User: The target is a bacterial transcriptional regulator of the MarR family.

Target sequence: MTEPTPEQIEKLATAFERFTRRFKVAEAAAVMQNSLNPLDIQALLFIDEHPECNLGDVARHLQVALTTMSSSADRLVRREMIERQRPEANRRSVALTITDKGQQVVAGYIDGYRASCKAMLRALDTVDQTEFLRITQQIAKYEG

Starting binder: PKRIIKKYIDKFEREYGGNPELAEFAGELIQVVKDAVENNDDLDDEDVEDLFESALDYVQEAAQ

Predicted starting complex, target first:
């Protein structure tokens, strides 16, 4: 394995800057259209994927203080995007579940994210599309 | 809200109009704010300013 050159690193960094702007628009749309902040969107995504998780699970995943996550959860509840429940199996814990309104917010964000992915693939011919998918999946599995 | 929208569009043009890539990004974010204002009758002037300040933050981060 050959070490990447400074020139290769700079070329990749420049290309990724342009990629990330597309994804930032999708995040900004979700944030601004729903009176949320970026942390709220990430919390909502996690809760959608992990029904009945608790606040600590979300805080650990997002690597933020519990007090910060509590503020985000309060905002999501006020916006009717999640609910707090005490599961019948464990009345001592508080579970977070996503609402239909919260799922609509997640769907809108995911649609914007996927549109950006579609645009990247459309920039490539079929052979390059196949290779790009293989390479990005290889990178996504790498644990450095 | 039209006066505030014009104020911020002029601000974005002054600050980023000379950089085509940032101007395009700013334009996309401006449209996100305008859509949010159009779809939500409950926003007061302060809310609209906060949305534009958030959009400005995104562009400022990209400009670093």

Reply: All structures and binding effects here are computational predictions, with no experimental measurements behind them.

User: What does F25Y+L51N+S54T do to the binder?

Reply: Predicted binding is greatly improved, and this becomes the working design. Binder N51 keeps leucine's contact with target M32, and its amide adds a hydrogen bond to that residue's backbone. Binder T54, a methyl group larger than serine, now packs against M32, as does binder A36. Y25 still lies against target R21 and V25 but leaves K24. A closer fit around M32 plausibly explains the gain, though no single mutation can be credited.

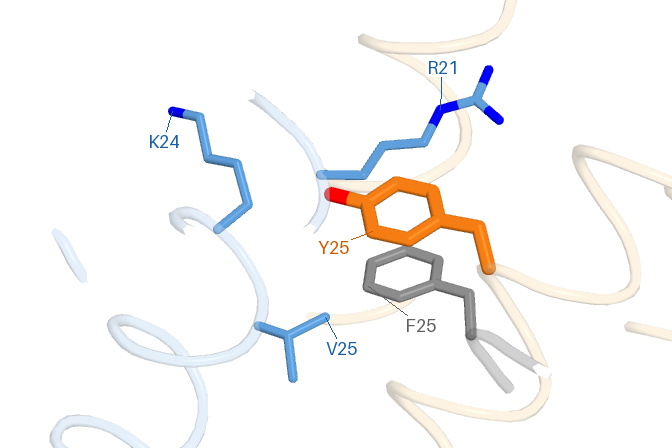
F25Y beside target R21, K24 and V25, with the old side chain gray, the new one orange and target residues blue. Dashes in these pictures mark polar contacts in a single prediction; only those that persist from model to model count as bonds in the text.

User: What about L29M+N51L?

Reply: It comes out behind in the prediction. Binder M29 reaches target A28 as well as V25, but L51 has no side-chain group to hydrogen-bond with the backbone of target M32. Binder N40 also loses its bond to the backbone of target Q33. The extra packing apparently cannot replace these polar anchors.

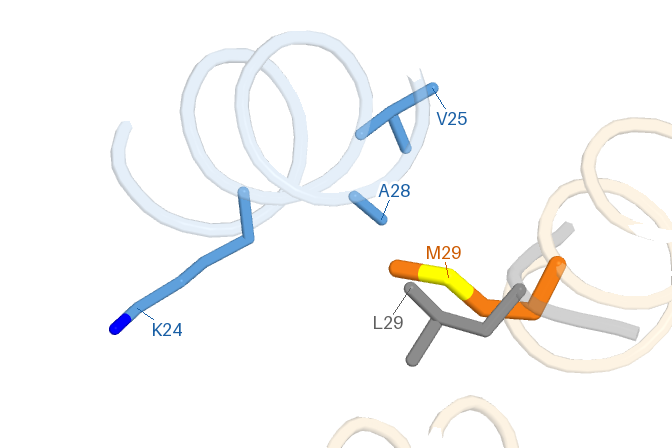
L29M with target K24, V25 and A28.

User: And E24P+A36I+N51T?

Reply: This is expected to be a much weaker binder. Binder I36 adds contact with target Q33, but the backbone hydrogen bonds to target M32 and Q33 both disappear. Threonine may be too short to replace asparagine. Binder P24 makes no lasting contact, and a proline could distort helix 2.

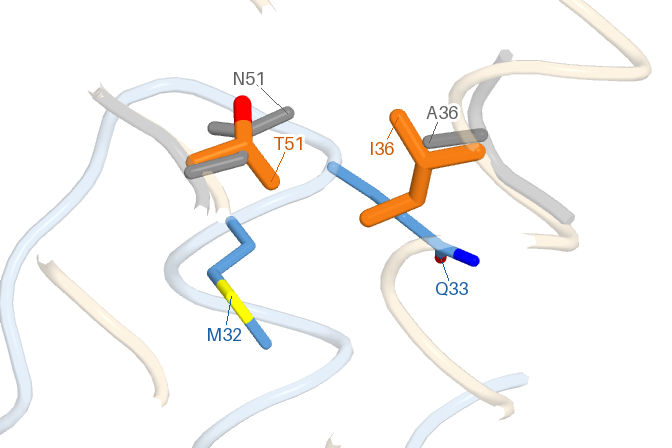
A36I+N51T near target M32 and Q33, with the old binder overlaid on the new pose.

User: How does L22K+Y25W+E61R fare?

Reply: Predicted binding is sharply reduced, and the binder cannot be placed reliably. Binder E61 forms a salt bridge with target K24 in the working design, so arginine there would pair like charges. K22 adds positive charge near target R21, and W25 may be too bulky for tyrosine's place.

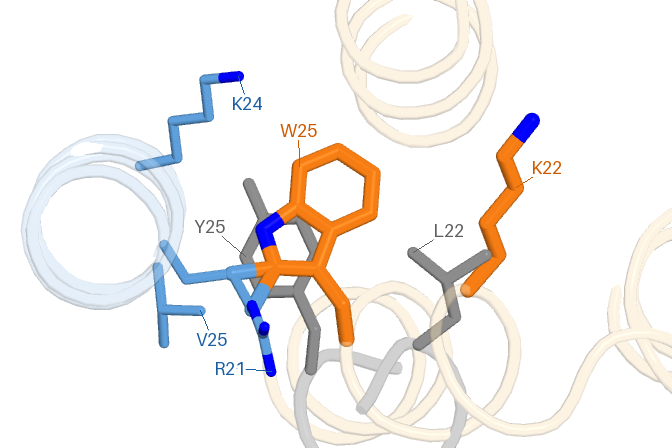
Y25W+L22K with target R21, K24 and V25.

User: What happens with G18S+K34R+D50F?

Reply: It comes out ahead in the prediction and becomes the working design. Where binder D50 had no lasting contact, F50 rests against target S35, L36, N37 and R75, and binder T54 gains contact with N37. A flat ring suits loop surfaces and arginine side chains, making F50 the likeliest contributor. Binder S18 and R34 form no persistent contacts, though indirect effects remain possible.

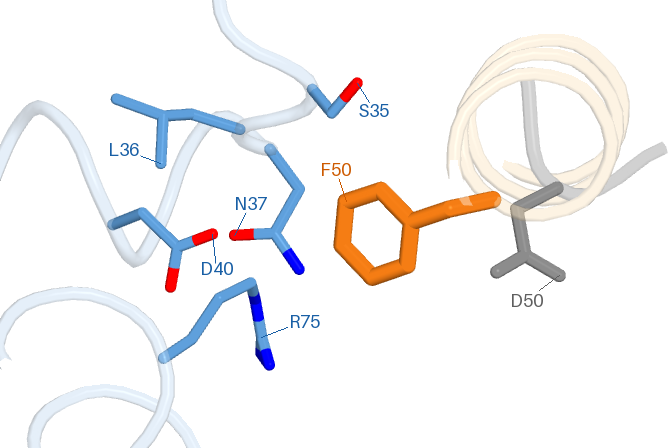
D50F with target S35, L36, N37, D40 and R75.

User: What does F50I+N51E+E61Q do?

Reply: It is far inferior by the score, and the pose shifts. Of the ring's target partners, I50 retains only N37. Binder E51 cannot donate a side-chain hydrogen bond to the backbone of target M32, and Q61 trades the salt bridge with target K24 for a hydrogen bond. New bridges from binder E21 to target R18 and R21 apparently fail to compensate.

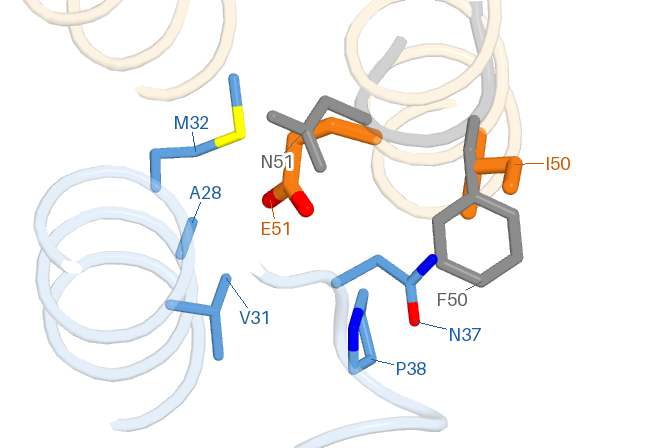
F50I+N51E near target A28, M32 and N37, with the old binder overlaid on the new pose.

User: And E21A+D47E+N51E?

Reply: These mutations are expected to hurt badly, and no dependable pose emerges. A21 removes a like charge near target E17, which might be welcome alone. However, E51 again gives up asparagine's donor group, and the longer E47 may fit poorly where aspartate touches target S35 and pairs with R79.

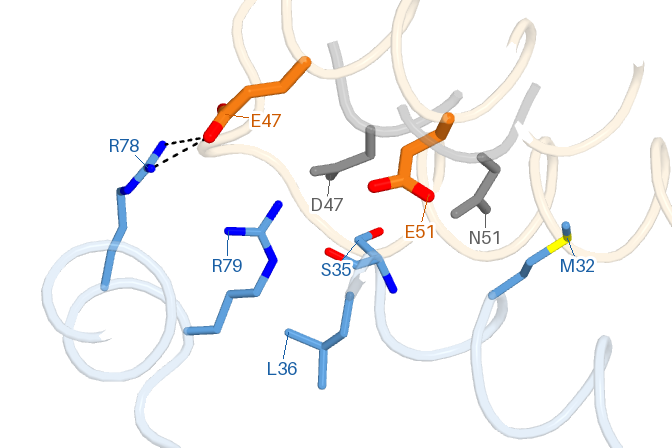
N51E+D47E with target M32, S35 and R79.

User: What about E28L+N51K+A55Y?

Reply: It falls far behind in the prediction, with its placement uncertain. Binder L28 cannot keep glutamate's salt bridge to target R21. K51 and Y55 both put longer side chains beside target M32, where they may cause crowding.

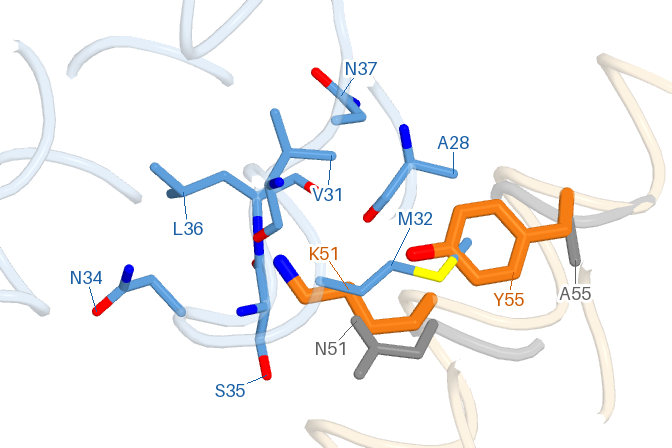
N51K+A55Y near target V31, M32 and S35, overlaid on the working design's pose.

User: How about E21K+Y25D+E61D?

Reply: Predicted binding drops steeply, and no convincing complex forms. Binder D25 removes the ring covering target R21 and V25, while the shorter D61 may struggle to reach target K24. K21 could attract target E17, but also sits near target arginines.

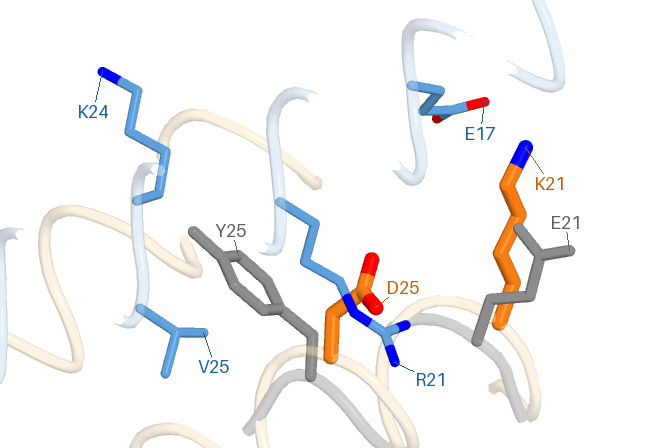
Y25D+E21K near target E17, R21 and V25, overlaid on the working design's pose.

User: What comes of V32W+N40L+F50W?

Reply: A much weaker binder is expected, with no trustworthy pose. Binder V32 nestles against target A28, A29 and M32, where tryptophan probably lacks room. L40 gives up the amide suited to bonding with the backbone of target Q33, and W50 may overfill phenylalanine's site.

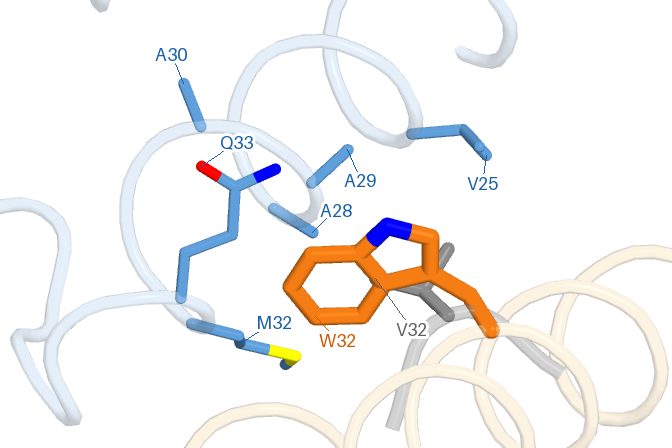
V32W near target A28, A29 and M32, overlaid on the working design's pose.

User: And Y25F+L29I+L43D?

Reply: By the score, it is greatly inferior, which the contacts do little to explain. Binder F25 regains target K24, and I29 packs on target V25. Binder L43 only grazed target M32, Q33 and S35, but replacing it with a charge might unsettle the binder's own loop.

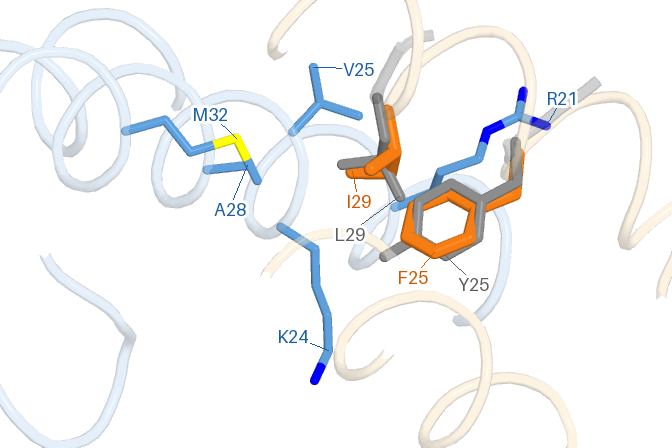
Y25F+L29I with target R21, K24 and V25.

User: What does E24Q+Y58M do?

Reply: Predicted binding is greatly reduced. Neutral Q24 loses the binder's glutamate bridge to target R21. M58 still meets target K24 and A28, but lacks tyrosine's contact with P38 and its hydrogen bond to E27. Binder E61 also lets go of target K24, so the ring may help organize this area.

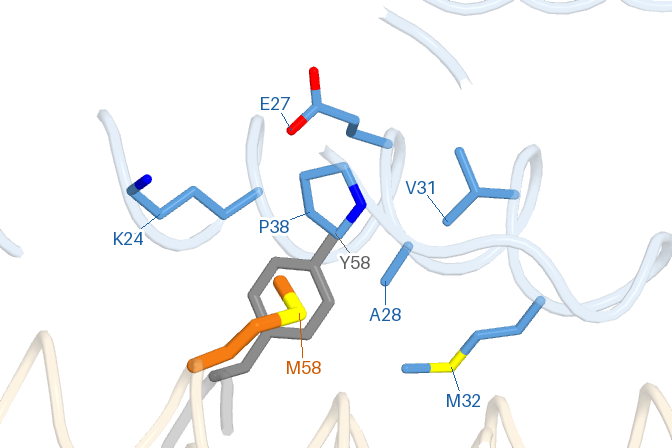
Y58M with target K24, E27, A28 and P38.

User: What about Y25F+D47G?

Reply: The pair is expected to hurt considerably. Binder G47 loses both the contact with target S35 and the salt bridge to R79, and glycine tends to loosen helices. F25 keeps tyrosine's partners and adds target K24. Both losing Y25F variants carry other mutations, so the hydroxyl's value remains unclear.

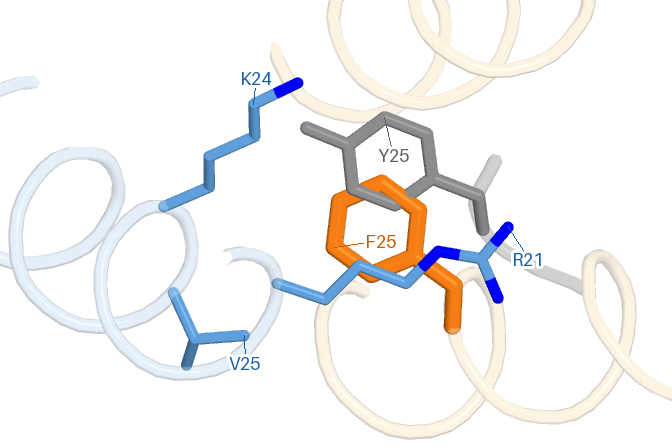
Y25F with target R21, K24 and V25.

User: And E28Y+L29N+L43I?

Reply: The prediction puts it far behind and finds no reliable pose. Binder Y28 forfeits the salt bridge to target R21, while N29 places a polar group beside nonpolar target V25 and A28. The effect of binder I43 cannot be separated out.

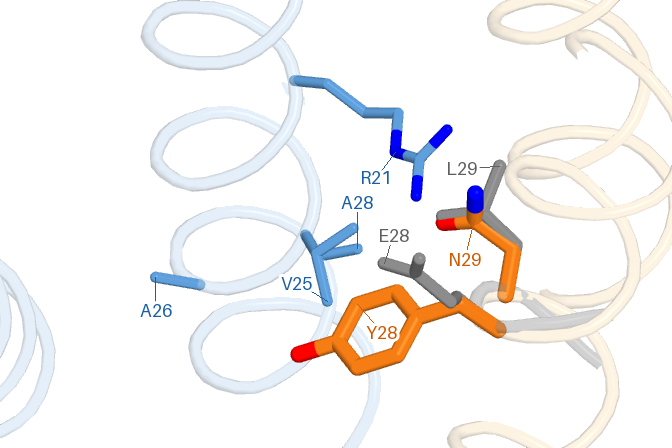
E28Y+L29N near target R21, V25 and A28, overlaid on the working design's pose.

User: How does Y58D+E61D fare?

Reply: Predicted binding is much reduced, leaving the pose in doubt. Binder D58 replaces a well-packed ring with a negative charge near target E27, which probably repels it. D61 shortens the reach toward target K24.

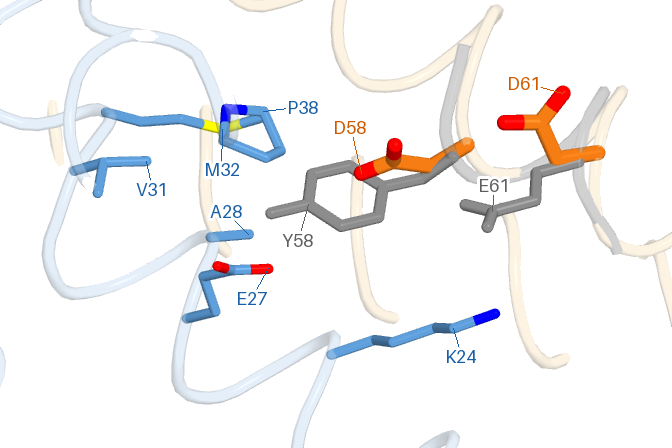
Y58D+E61D with target K24, E27 and P38.

User: What happens with Y25R+E28Q+F50S?

Reply: It is expected to bind far more weakly, and its position is unresolved. Binder R25 brings positive charge toward target R21 just as Q28 removes a countercharge. S50 is probably too small to cover the target loop from S35 to N37.

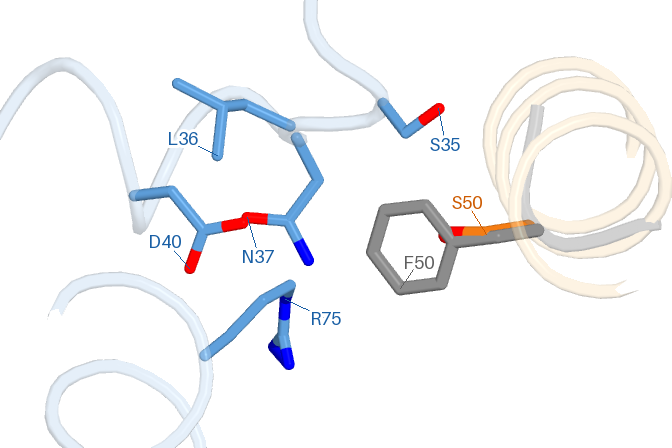
F50S near target S35, L36, N37 and R75, overlaid on the working design's pose.

User: And E21R+F50A+N51I?

Reply: This ranks far lower by the score, without a dependable pose. Binder A50 loses the ring and I51 the amide, plausibly loosening the hold on target M32 and the loop beyond. Any attraction between binder R21 and target E17 seems insufficient.

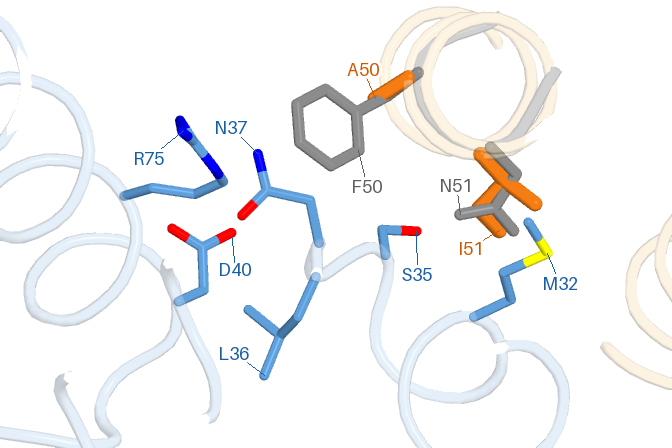
F50A+N51I near target M32, N37 and R75, overlaid on the working design's pose.

User: What does I9T+A55V do?

Reply: Predicted binding is improved, making this the working design. Binder A55 only brushed target M32, whereas V55 packs against it, suggesting a gap that suits a small hydrophobic group. Binder D47 gains a hydrogen bond to target S35, and T54 moves from target N37 to P38. Binder T9 has no lasting target contact, so V55 is the likelier cause, though it is not tested alone.

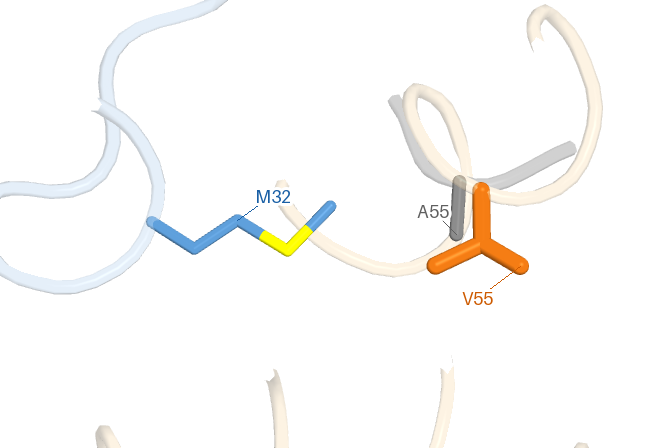
A55V with target M32.

User: How about V33A+F50E+T54G?

Reply: It comes out behind in the prediction. Binder A33 and G54 scarcely reach target M32, and E50 keeps none of the ring's contacts. The bridges from binder E24 and E28 to target R21 also vanish, as does the hydrogen bond from binder D47 to target S35. Thinner packing may loosen the whole interface.

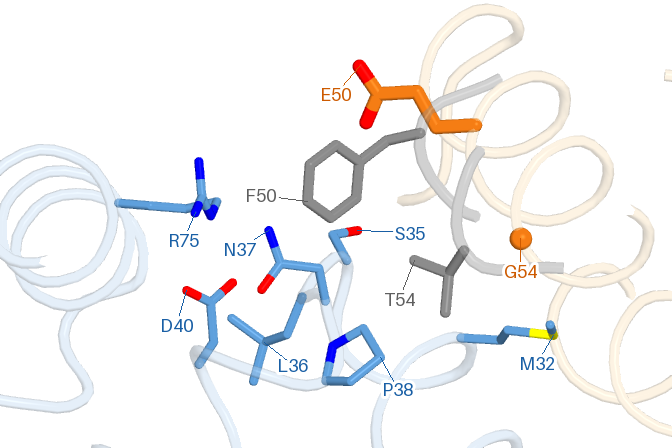
F50E+T54G with target M32, N37, P38 and R75.

User: Which design is best overall, and what does this target want?

Reply: The best combines F25Y+L51N+S54T, G18S+K34R+D50F and I9T+A55V. It comes out far ahead of the start in the prediction, with a confidently modelled interface.

Final binder: PKRIIKKYTDKFEREYGSNPELAEYAGELIQVVRDAVENNDDLDDEDVEFNFETVLDYVQEAAQ

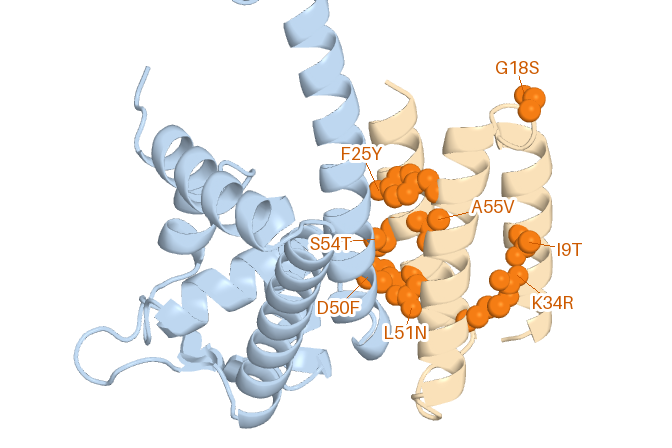
The final complex, with the target pale blue, the binder pale orange and side chains that differ from the start as orange spheres.

Since mutations come in groups, individual preferences are inferences. The predictions favor enclosing target M32 with compact side chains: binder V32, V33, A36, T54 and V55. They also favor asparagines at binder 51 and 40, bonding to the backbones of target M32 and Q33.

Rings carry the surrounding interface: binder Y25 on target R21 and V25, F50 on the S35 to N37 loop and R75, and Y58 on K24, A28 and P38, with a hydrogen bond to E27. Acidic residues meet the target's positive charges, with binder E24 and E28 at R21, E61 at K24 and D47 at R79.

The predictions argue against removing those acids, placing positive charge near target R21 or K24, replacing binder N51, swapping the rings for nonaromatic residues, and either stripping or overfilling the packing around target M32.